Q: The target is a SPOR domain-containing protein from unclassified Flavobacteriales, and the binder is a nanobody.

Target sequence: MRLIIISSVLLFNFLAISQENHTYVYYHNQRIDTLISQYQVLRKNEKISVFRILLSSNESPEKIQKIKKNYLNYYPLEIVEEIFEPPYFKAVTGAYLDKKNADKKKEEIKKKFKSCFVFQEDISIETFKQHHD

Starting nanobody: QVQLQESGGGLVQAGGSLRLSCAASERSFRTYVMGWFRQAPGREREFLAQIIVAEGKTYYAESVKDRTTISRDNAKNTVYLEMNNLNADDTGIYFCAAWIGYGRRVNLDKLYWGQGTQVTVSS

A model of the two together, with the target as the first chain:
Amino acid sequence: MRLIIISSVLLFNFLAISQENHTYVYYHNQRIDTLISQYQVLRKNEKISVFRILLSSNESPEKIQKIKKNYLNYYPLEIVEEIFEPPYFKAVTGAYLDKKNADKKKEEIKKKFKSCFVFQEDISIETFKQHHD
Amino acid sequence: QVQLQESGGGLVQAGGSLRLSCAASERSFRTYVMGWFRQAPGREREFLAQIIVAEGKTYYAESVKDRTTISRDNAKNTVYLEMNNLNADDTGIYFCAAWIGYGRRVNLDKLYWGQGTQVTVSS
């Protein structure tokens, strides 16, 4: 629907006005697409900004393994990623586009995981798909 | 599984230096991130330094960055920790660790520790 509407308006204007206006609009959109693509190539993977839930952070990797195991006992179909950002090991779950959905999930799991909180980060498209398959 | 053997610990005078070695048993040594941790009595294990063996890229804990160096010798499958200007707070058991990581992501089921080597700093 949006693409059809845009094409109709742009085609009509391009036919009635000039090729310069049609070329300018098309060029401007292609520049935005090019910048997005260039950004993704520079990062070496396609990345998307999401809200995630930190389940726990600790210098002890054993405590993080225990938190991951406990979480998956309650949510066995979900994914928990183990992260090392020195000096801390971290357990992270979820990949939400909307902060409200991440906050809702956090409030649900806070009853059992009191230290959890929502944060924002860029993740690969592959990681995002894993959380939505 | 990789096996790790630390050496080079012992008694060191305050103001002195230590040089620890961690020999890895596995020929796929270059696939690991390797690091050094230490543990003082009654305290949690503290991260000191890591090296991505394939790239030689290093990272240091801020508290020790100005006096610490981690390095590698790929021919000997060995990682080294040098720390200068030692004081009593540096006393503890120093552990070598190895893990497989992809950026920040780690698999903690494949995190391997050495047995540790004691370093004692005397005044």

A: All structures and binding outcomes here are computed predictions, not laboratory measurements.

Q: With residues numbered sequentially along each chain, not by an antibody scheme, the first trial makes V106N and D109H in the nanobody's CDR3. What happens?

A: Computed binding goes down sharply. In the starting design, V106 lies against the target's E82, I83 and F84, with a backbone hydrogen bond to E82, while D109 hydrogen-bonds to target Q65. The variant has no reliable bound position. A polar asparagine may suit that largely hydrophobic spot poorly, but its effect cannot be separated from the histidine's. The starting design remains the current lead.

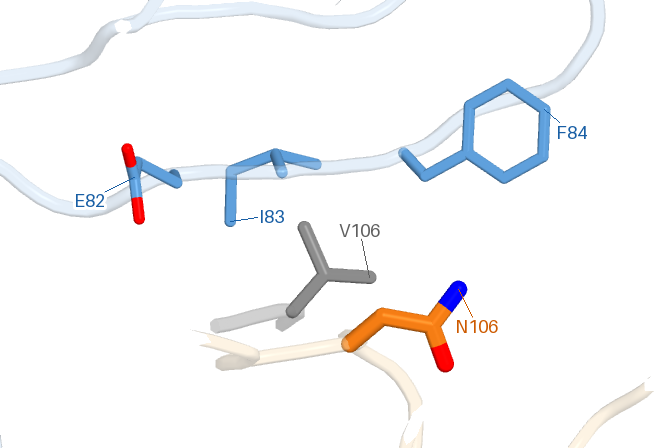
V106N on the starting pose near target E82, I83 and F84, with the old side chain gray, the new one orange and target residues blue. These views use one predicted model apiece and draw its polar contacts as dashes; only those that persist from model to model count as bonds in the text.

Q: What about V106L on its own?

A: It is predicted to be helpful, and this variant becomes the current lead. Leucine keeps the backbone bond to target E82 and rests against two target rings, F84 and F89. Its longer hydrophobic side chain plausibly fills that aromatic patch better. Other contacts adjust too: binder V33 now meets target F84, while binder F37 leaves target F89.

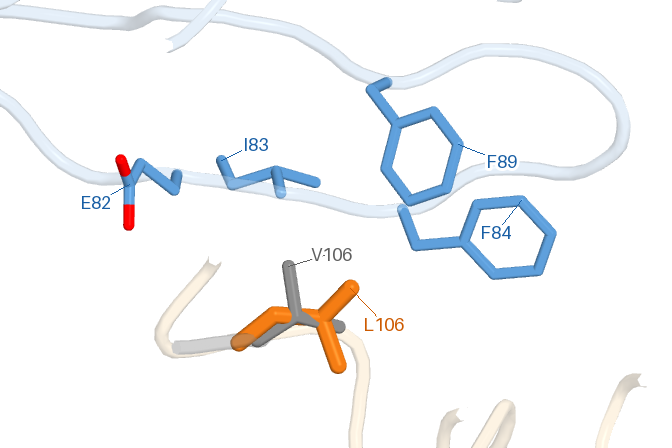
V106L with target E82, I83, F84 and F89.

Q: How does the neighbouring mutation N107S fare?

A: Computed binding drops steeply, so N107 stays. The asparagine only grazes target E82, yet with serine the nanobody cannot be placed with confidence. So faint a contact does not explain the loss; N107 may help shape the loop.

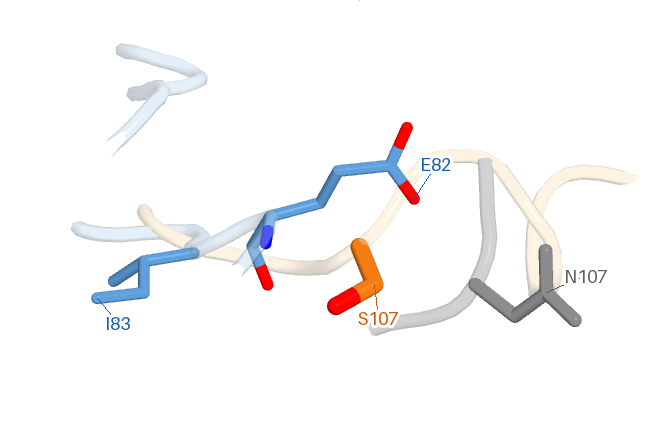
N107S, overlaid on the earlier pose, with target E82 and I83.

Q: And W99F together with L106V, both in CDR3?

A: The pair is predicted to be very harmful and is discarded. Like the tryptophan, F99 touches target F84 and F89, though with a smaller ring. V106 keeps the backbone bond to target E82 but no longer reaches F89, and binder D109 loses its hydrogen bond to target Q65. Undoing the helpful leucine probably accounts for some of the loss, with the share due to W99F unknown.

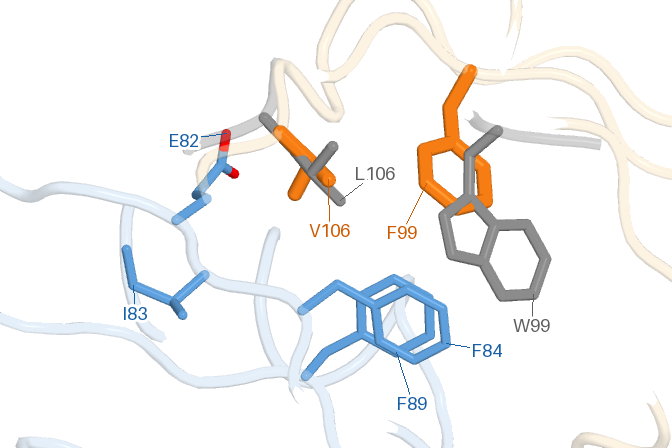
W99F and L106V with target E82, I83, F84 and F89.

Q: What does D109N do?

A: It is predicted to be harmless, but brings no clear gain, so the current lead keeps D109. Aspartate and asparagine both hydrogen-bond to target Q65, although some framework contacts rearrange. This suggests that the position needs no negative charge to engage the neutral glutamine.

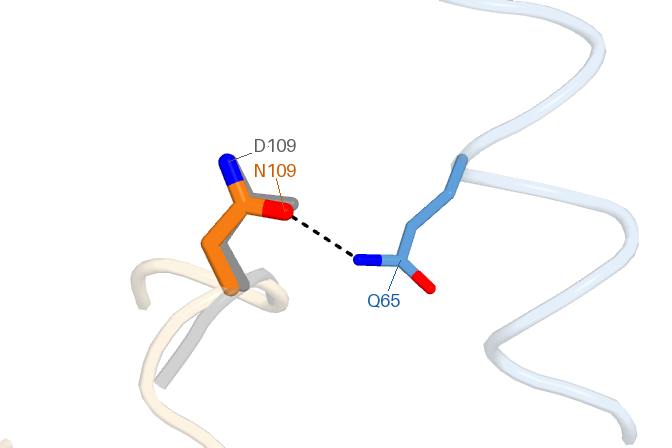
D109N with target Q65.

Q: Over in CDR1, what comes of V33L?

A: Computed binding goes down, and valine is retained. Either side chain touches target F84, so the contacts offer no clear explanation. Leucine may simply add bulk where valine already fits.

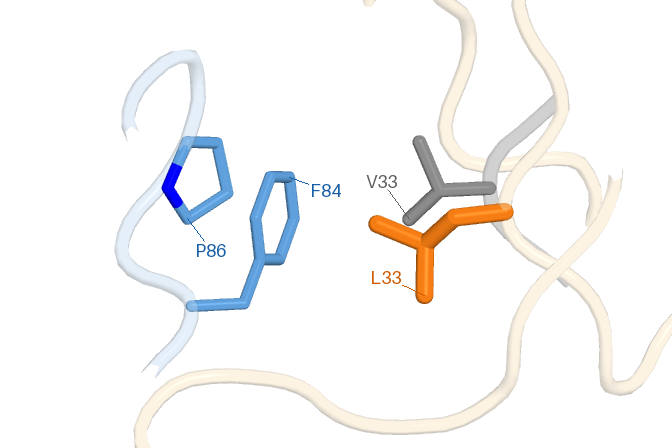
V33L with target F84 and P86.

Q: Back in CDR3, how about G101N?

A: This mutation is predicted to be strongly harmful and is dropped. G101 just brushes target F84, whereas asparagine finds no lasting partner. The nanobody shifts, separating its V33 from target F84 and breaking the hydrogen bond from its Q50 to the backbone of target P87, though other contacts form. Glycine may permit a loop shape that a side chain disturbs.

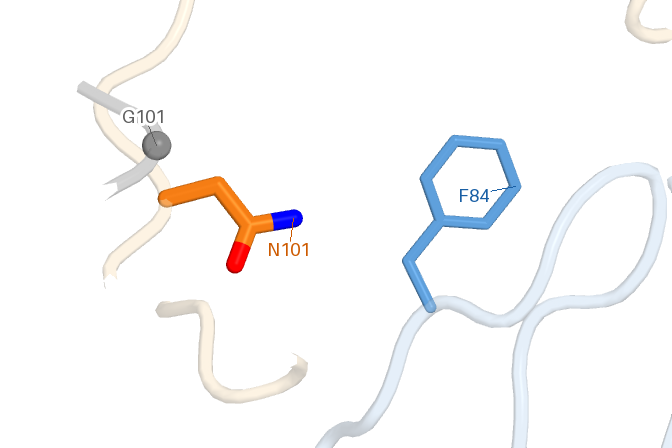
G101N near target F84, with the earlier binder overlaid on the new pose.

Q: The next trial combines R30G in CDR1 with K110G in CDR3. What is the result?

A: Computed binding goes far down, and neither mutation is kept. Neither original residue holds a steady contact with the target, yet the variant has no dependable binding pose. The cause may be indirect: two new glycines could loosen the loops, and removing two positive charges could weaken attraction to a site rich in glutamate.

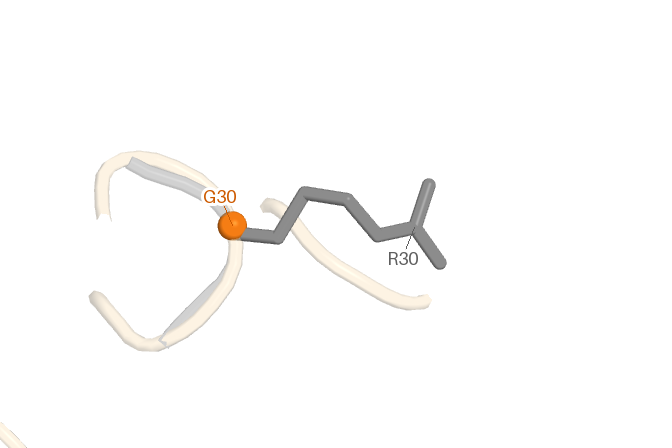
R30G, overlaid on the earlier pose, with no target residue close enough to draw.

Q: What happens with I100P in CDR3?

A: It is predicted to be very harmful, so isoleucine stays. I100 has no consistent target partner, but proline leaves the bound arrangement uncertain. Proline restricts the backbone and removes its amide hydrogen, which might distort the loop right beside binder W99.

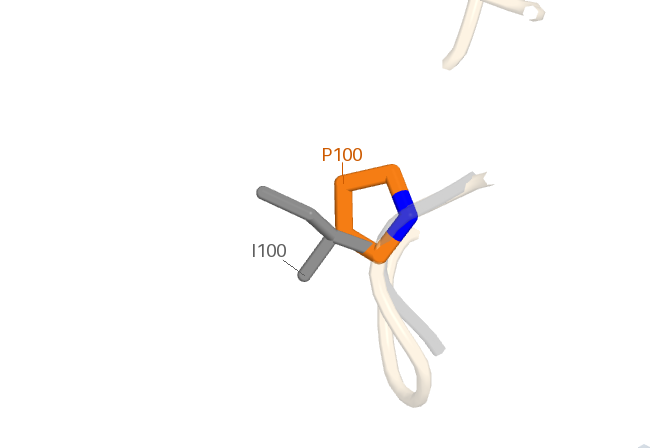
I100P on the earlier pose, with no target residue near enough to show.

Q: And L108H?

A: Computed binding falls a long way, and the current lead is unchanged. L108 nestles among target P61, I64, Q65, E82 and F89, and its backbone hydrogen-bonds to Q65 and E82. No convincing complex emerges with histidine. Its flat, polar ring is probably a poor match for a pocket with so much hydrophobic lining.

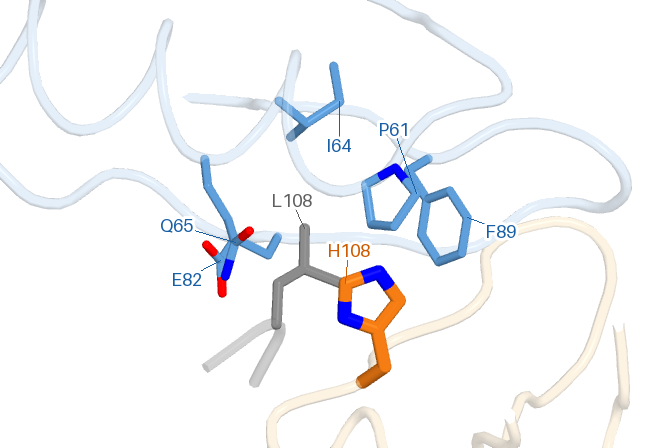
L108H on the earlier pose, among target P61, I64, Q65, E82 and F89.

Q: In CDR2, what is the effect of Y59W?

A: The swap is predicted to be harmless, with computed binding about level, so Y59 is retained. Tyrosine and tryptophan both lie against target P86 and P87. Aromatic faces generally pair well with proline rings, and either seems to serve here.

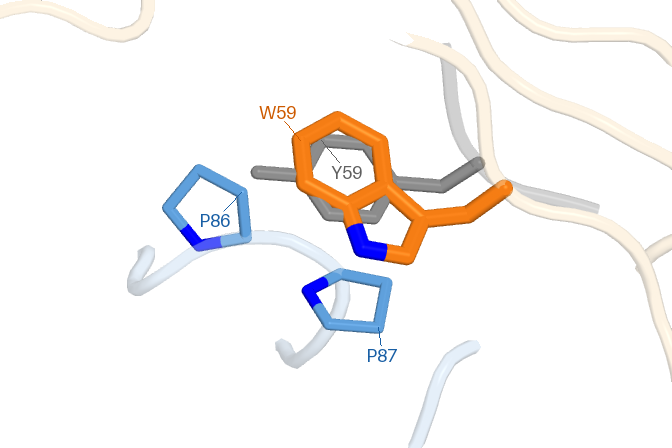
Y59W with target P86 and P87.

Q: What about L111W in CDR3?

A: Computed binding goes down heavily, and the mutation is set aside. L111 touches target P61 and F89, which also line the pocket for binder L108. The tryptophan variant has no trustworthy pose, perhaps because its double ring is too large for that shared space.

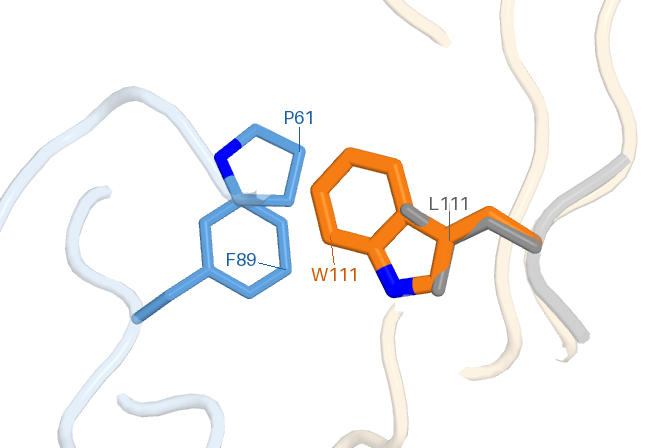
L111W, overlaid on the earlier pose, with target P61 and F89.

Q: How does Y59F compare with the current lead?

A: It is predicted to be very harmful, so tyrosine stays. Phenylalanine still meets target P86 but loses P87, and binder Q50 loses its hydrogen bond to that proline's backbone. Since tryptophan is tolerated, the tyrosine hydroxyl itself cannot be essential. The position may need the longer reach or the polar group that tyrosine and tryptophan both offer.

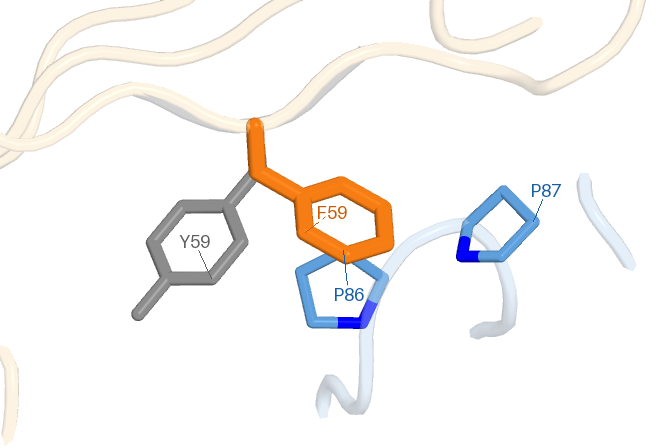
Y59F near target P86 and P87, with the earlier binder overlaid on the new pose.

Q: What follows from pairing V33T with R105E?

A: Computed binding drops sharply, and both are left behind. In the current lead, V33 touches target F84, while R105 in CDR3 lies against target E81 and hydrogen-bonds to Q130. The variant cannot be placed reliably. A glutamate could be repelled by target E81 and nearby acids, but threonine also adds polarity beside a hydrophobic ring, so either mutation may contribute.

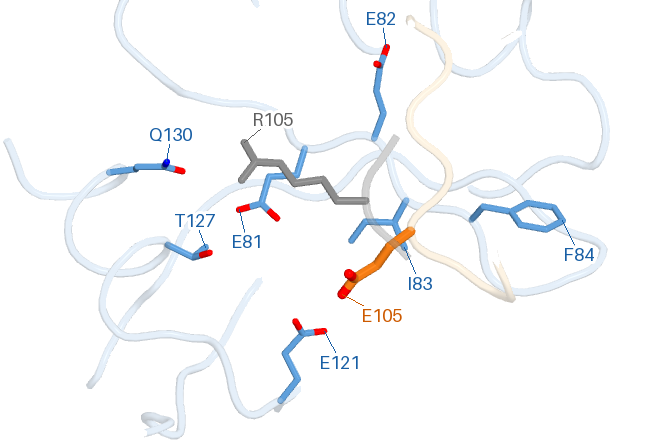
R105E on the earlier pose, with target residues including E81, E82, E121 and Q130.

Q: And Q50F in CDR2?

A: This one is predicted to be strongly harmful and is not carried forward. Q50 contacts target F84 and P87 and hydrogen-bonds to the P87 backbone. Phenylalanine touches target F84 and P86 but cannot make that bond, and binder I52 loses contact with P86. The missing bond or the added bulk may outweigh what is gained, including a salt bridge from binder E44 to target K63.

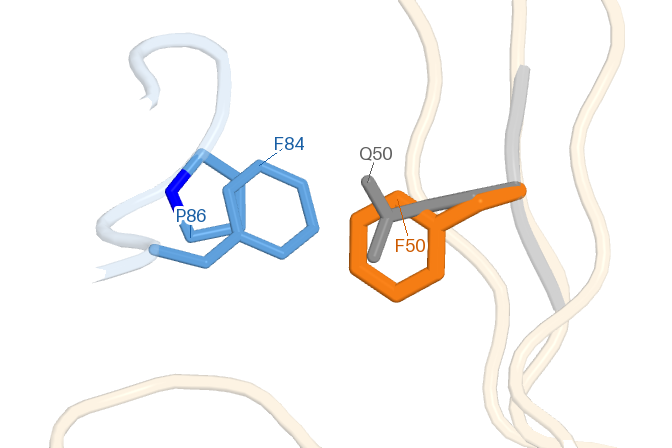
Q50F near target F84 and P86, with the earlier binder overlaid on the new pose.

Q: What do R104Y and L108V do together in CDR3?

A: They send computed binding far down, so the current lead stands. R104 forms salt bridges with target E85 and E121, touches I83 and pairs its backbone with that of F84. Tyrosine cannot form salt bridges, and valine may underfill the L108 pocket around target I64 and F89. With two mutations and no credible pose for the variant, neither can be singled out.

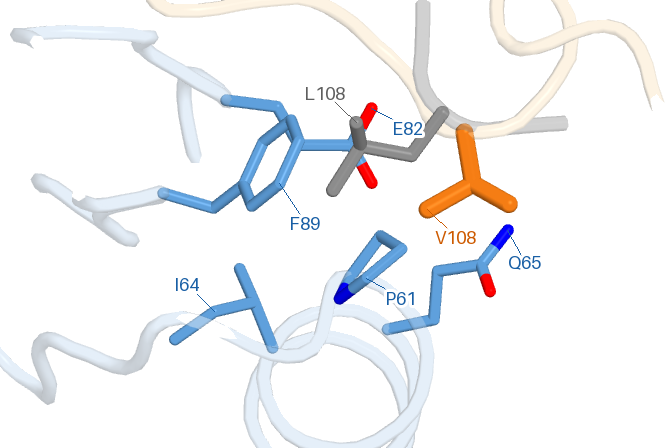
L108V on the earlier pose, among target P61, I64, Q65, E82 and F89.

Q: How about V33A with L111F?

A: The combination is predicted to be very harmful and is rejected. It yields no well-defined complex. Alanine may fall short of target F84, which V33 reaches, while phenylalanine may crowd the spot L111 occupies beside target P61 and F89. Crowding would agree with L111W, but this trial does not isolate it.

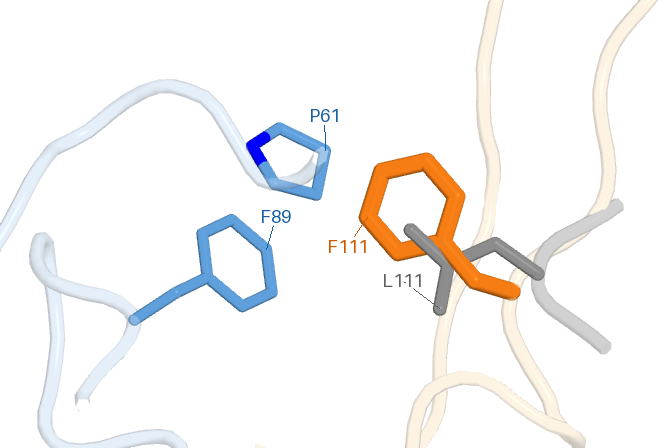
L111F, overlaid on the earlier pose, with target P61 and F89.

Q: What happens with R104K and R105Y?

A: Computed binding goes up, and this variant becomes the current lead. K104 preserves the backbone bond to target F84, the contact with I83 and the salt bridge to E121, while touching E85 without a salt bridge. Y105 stays against target E81, adds contact with I83 and hydrogen-bonds to R52 in place of Q130. Elsewhere, binder F37 gains target F84 and F89, and binder E44 forms a salt bridge with target K63.

Lysine plausibly keeps a useful charge while tyrosine suits a mixed polar and hydrophobic surface, but the gain belongs to the pair.

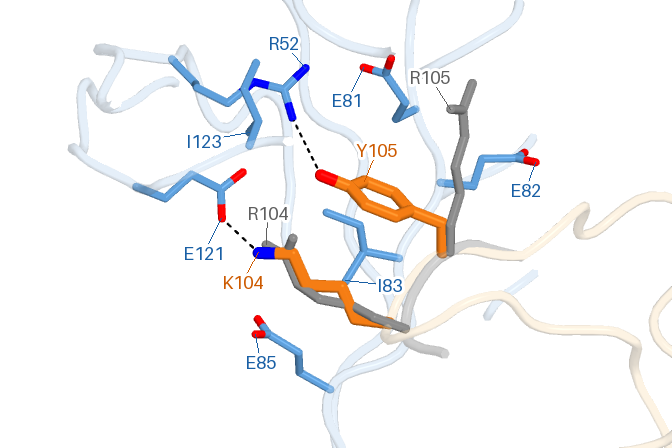
R104K and R105Y with target residues including R52, E81, I83, E85 and E121.

Q: Which design is best overall?

A: The one carrying R104K, R105Y and V106L. Its computed binding is far above the starting design's, and its interface is predicted with confidence.

Final nanobody: QVQLQESGGGLVQAGGSLRLSCAASERSFRTYVMGWFRQAPGREREFLAQIIVAEGKTYYAESVKDRTTISRDNAKNTVYLEMNNLNADDTGIYFCAAWIGYGKYLNLDKLYWGQGTQVTVSS

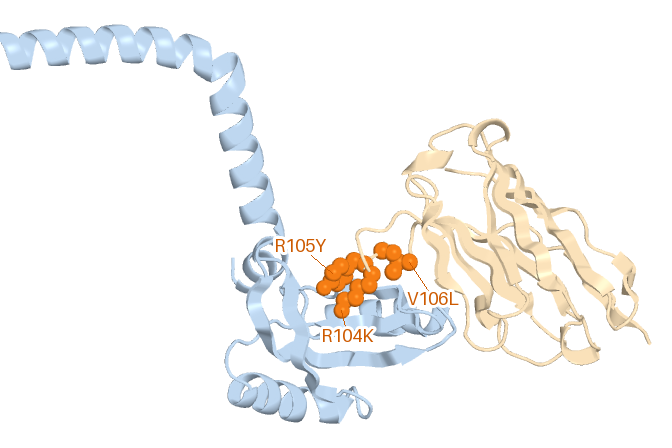
The whole final complex, with the target pale blue, the binder pale orange and side chains that differ from the start as orange spheres.

Q: So what does this target want from a binder?

A: The predictions favor a CDR3 that runs along the target strand from E81 to E85, with binder positions 104 and 106 making backbone hydrogen bonds to target F84 and E82. On that scaffold they favor a positive residue at 104 near target E121, best seen as lysine alongside tyrosine at 105, and leucine at 106. Binder L108 fills the pocket around target P61, I64 and F89, with L111 beside it, and either aspartate or asparagine at 109 can bond to target Q65.

Around this core, the binder's aromatic F37, F47 and W99 gather on target F84, and its E44 pairs with target K63. Tyrosine or tryptophan suits binder position 59, against the target's prolines.

In the binder, the predictions argue against histidine at 108, tryptophan at 111, leucine at 33 and phenylalanine at 50 or 59. Less certainly, because the evidence comes from paired mutations, they disfavor an acid at 105 or a polar residue at 106. They also favor keeping I100, G101 and N107, which hardly touch the target but may hold the loop in shape.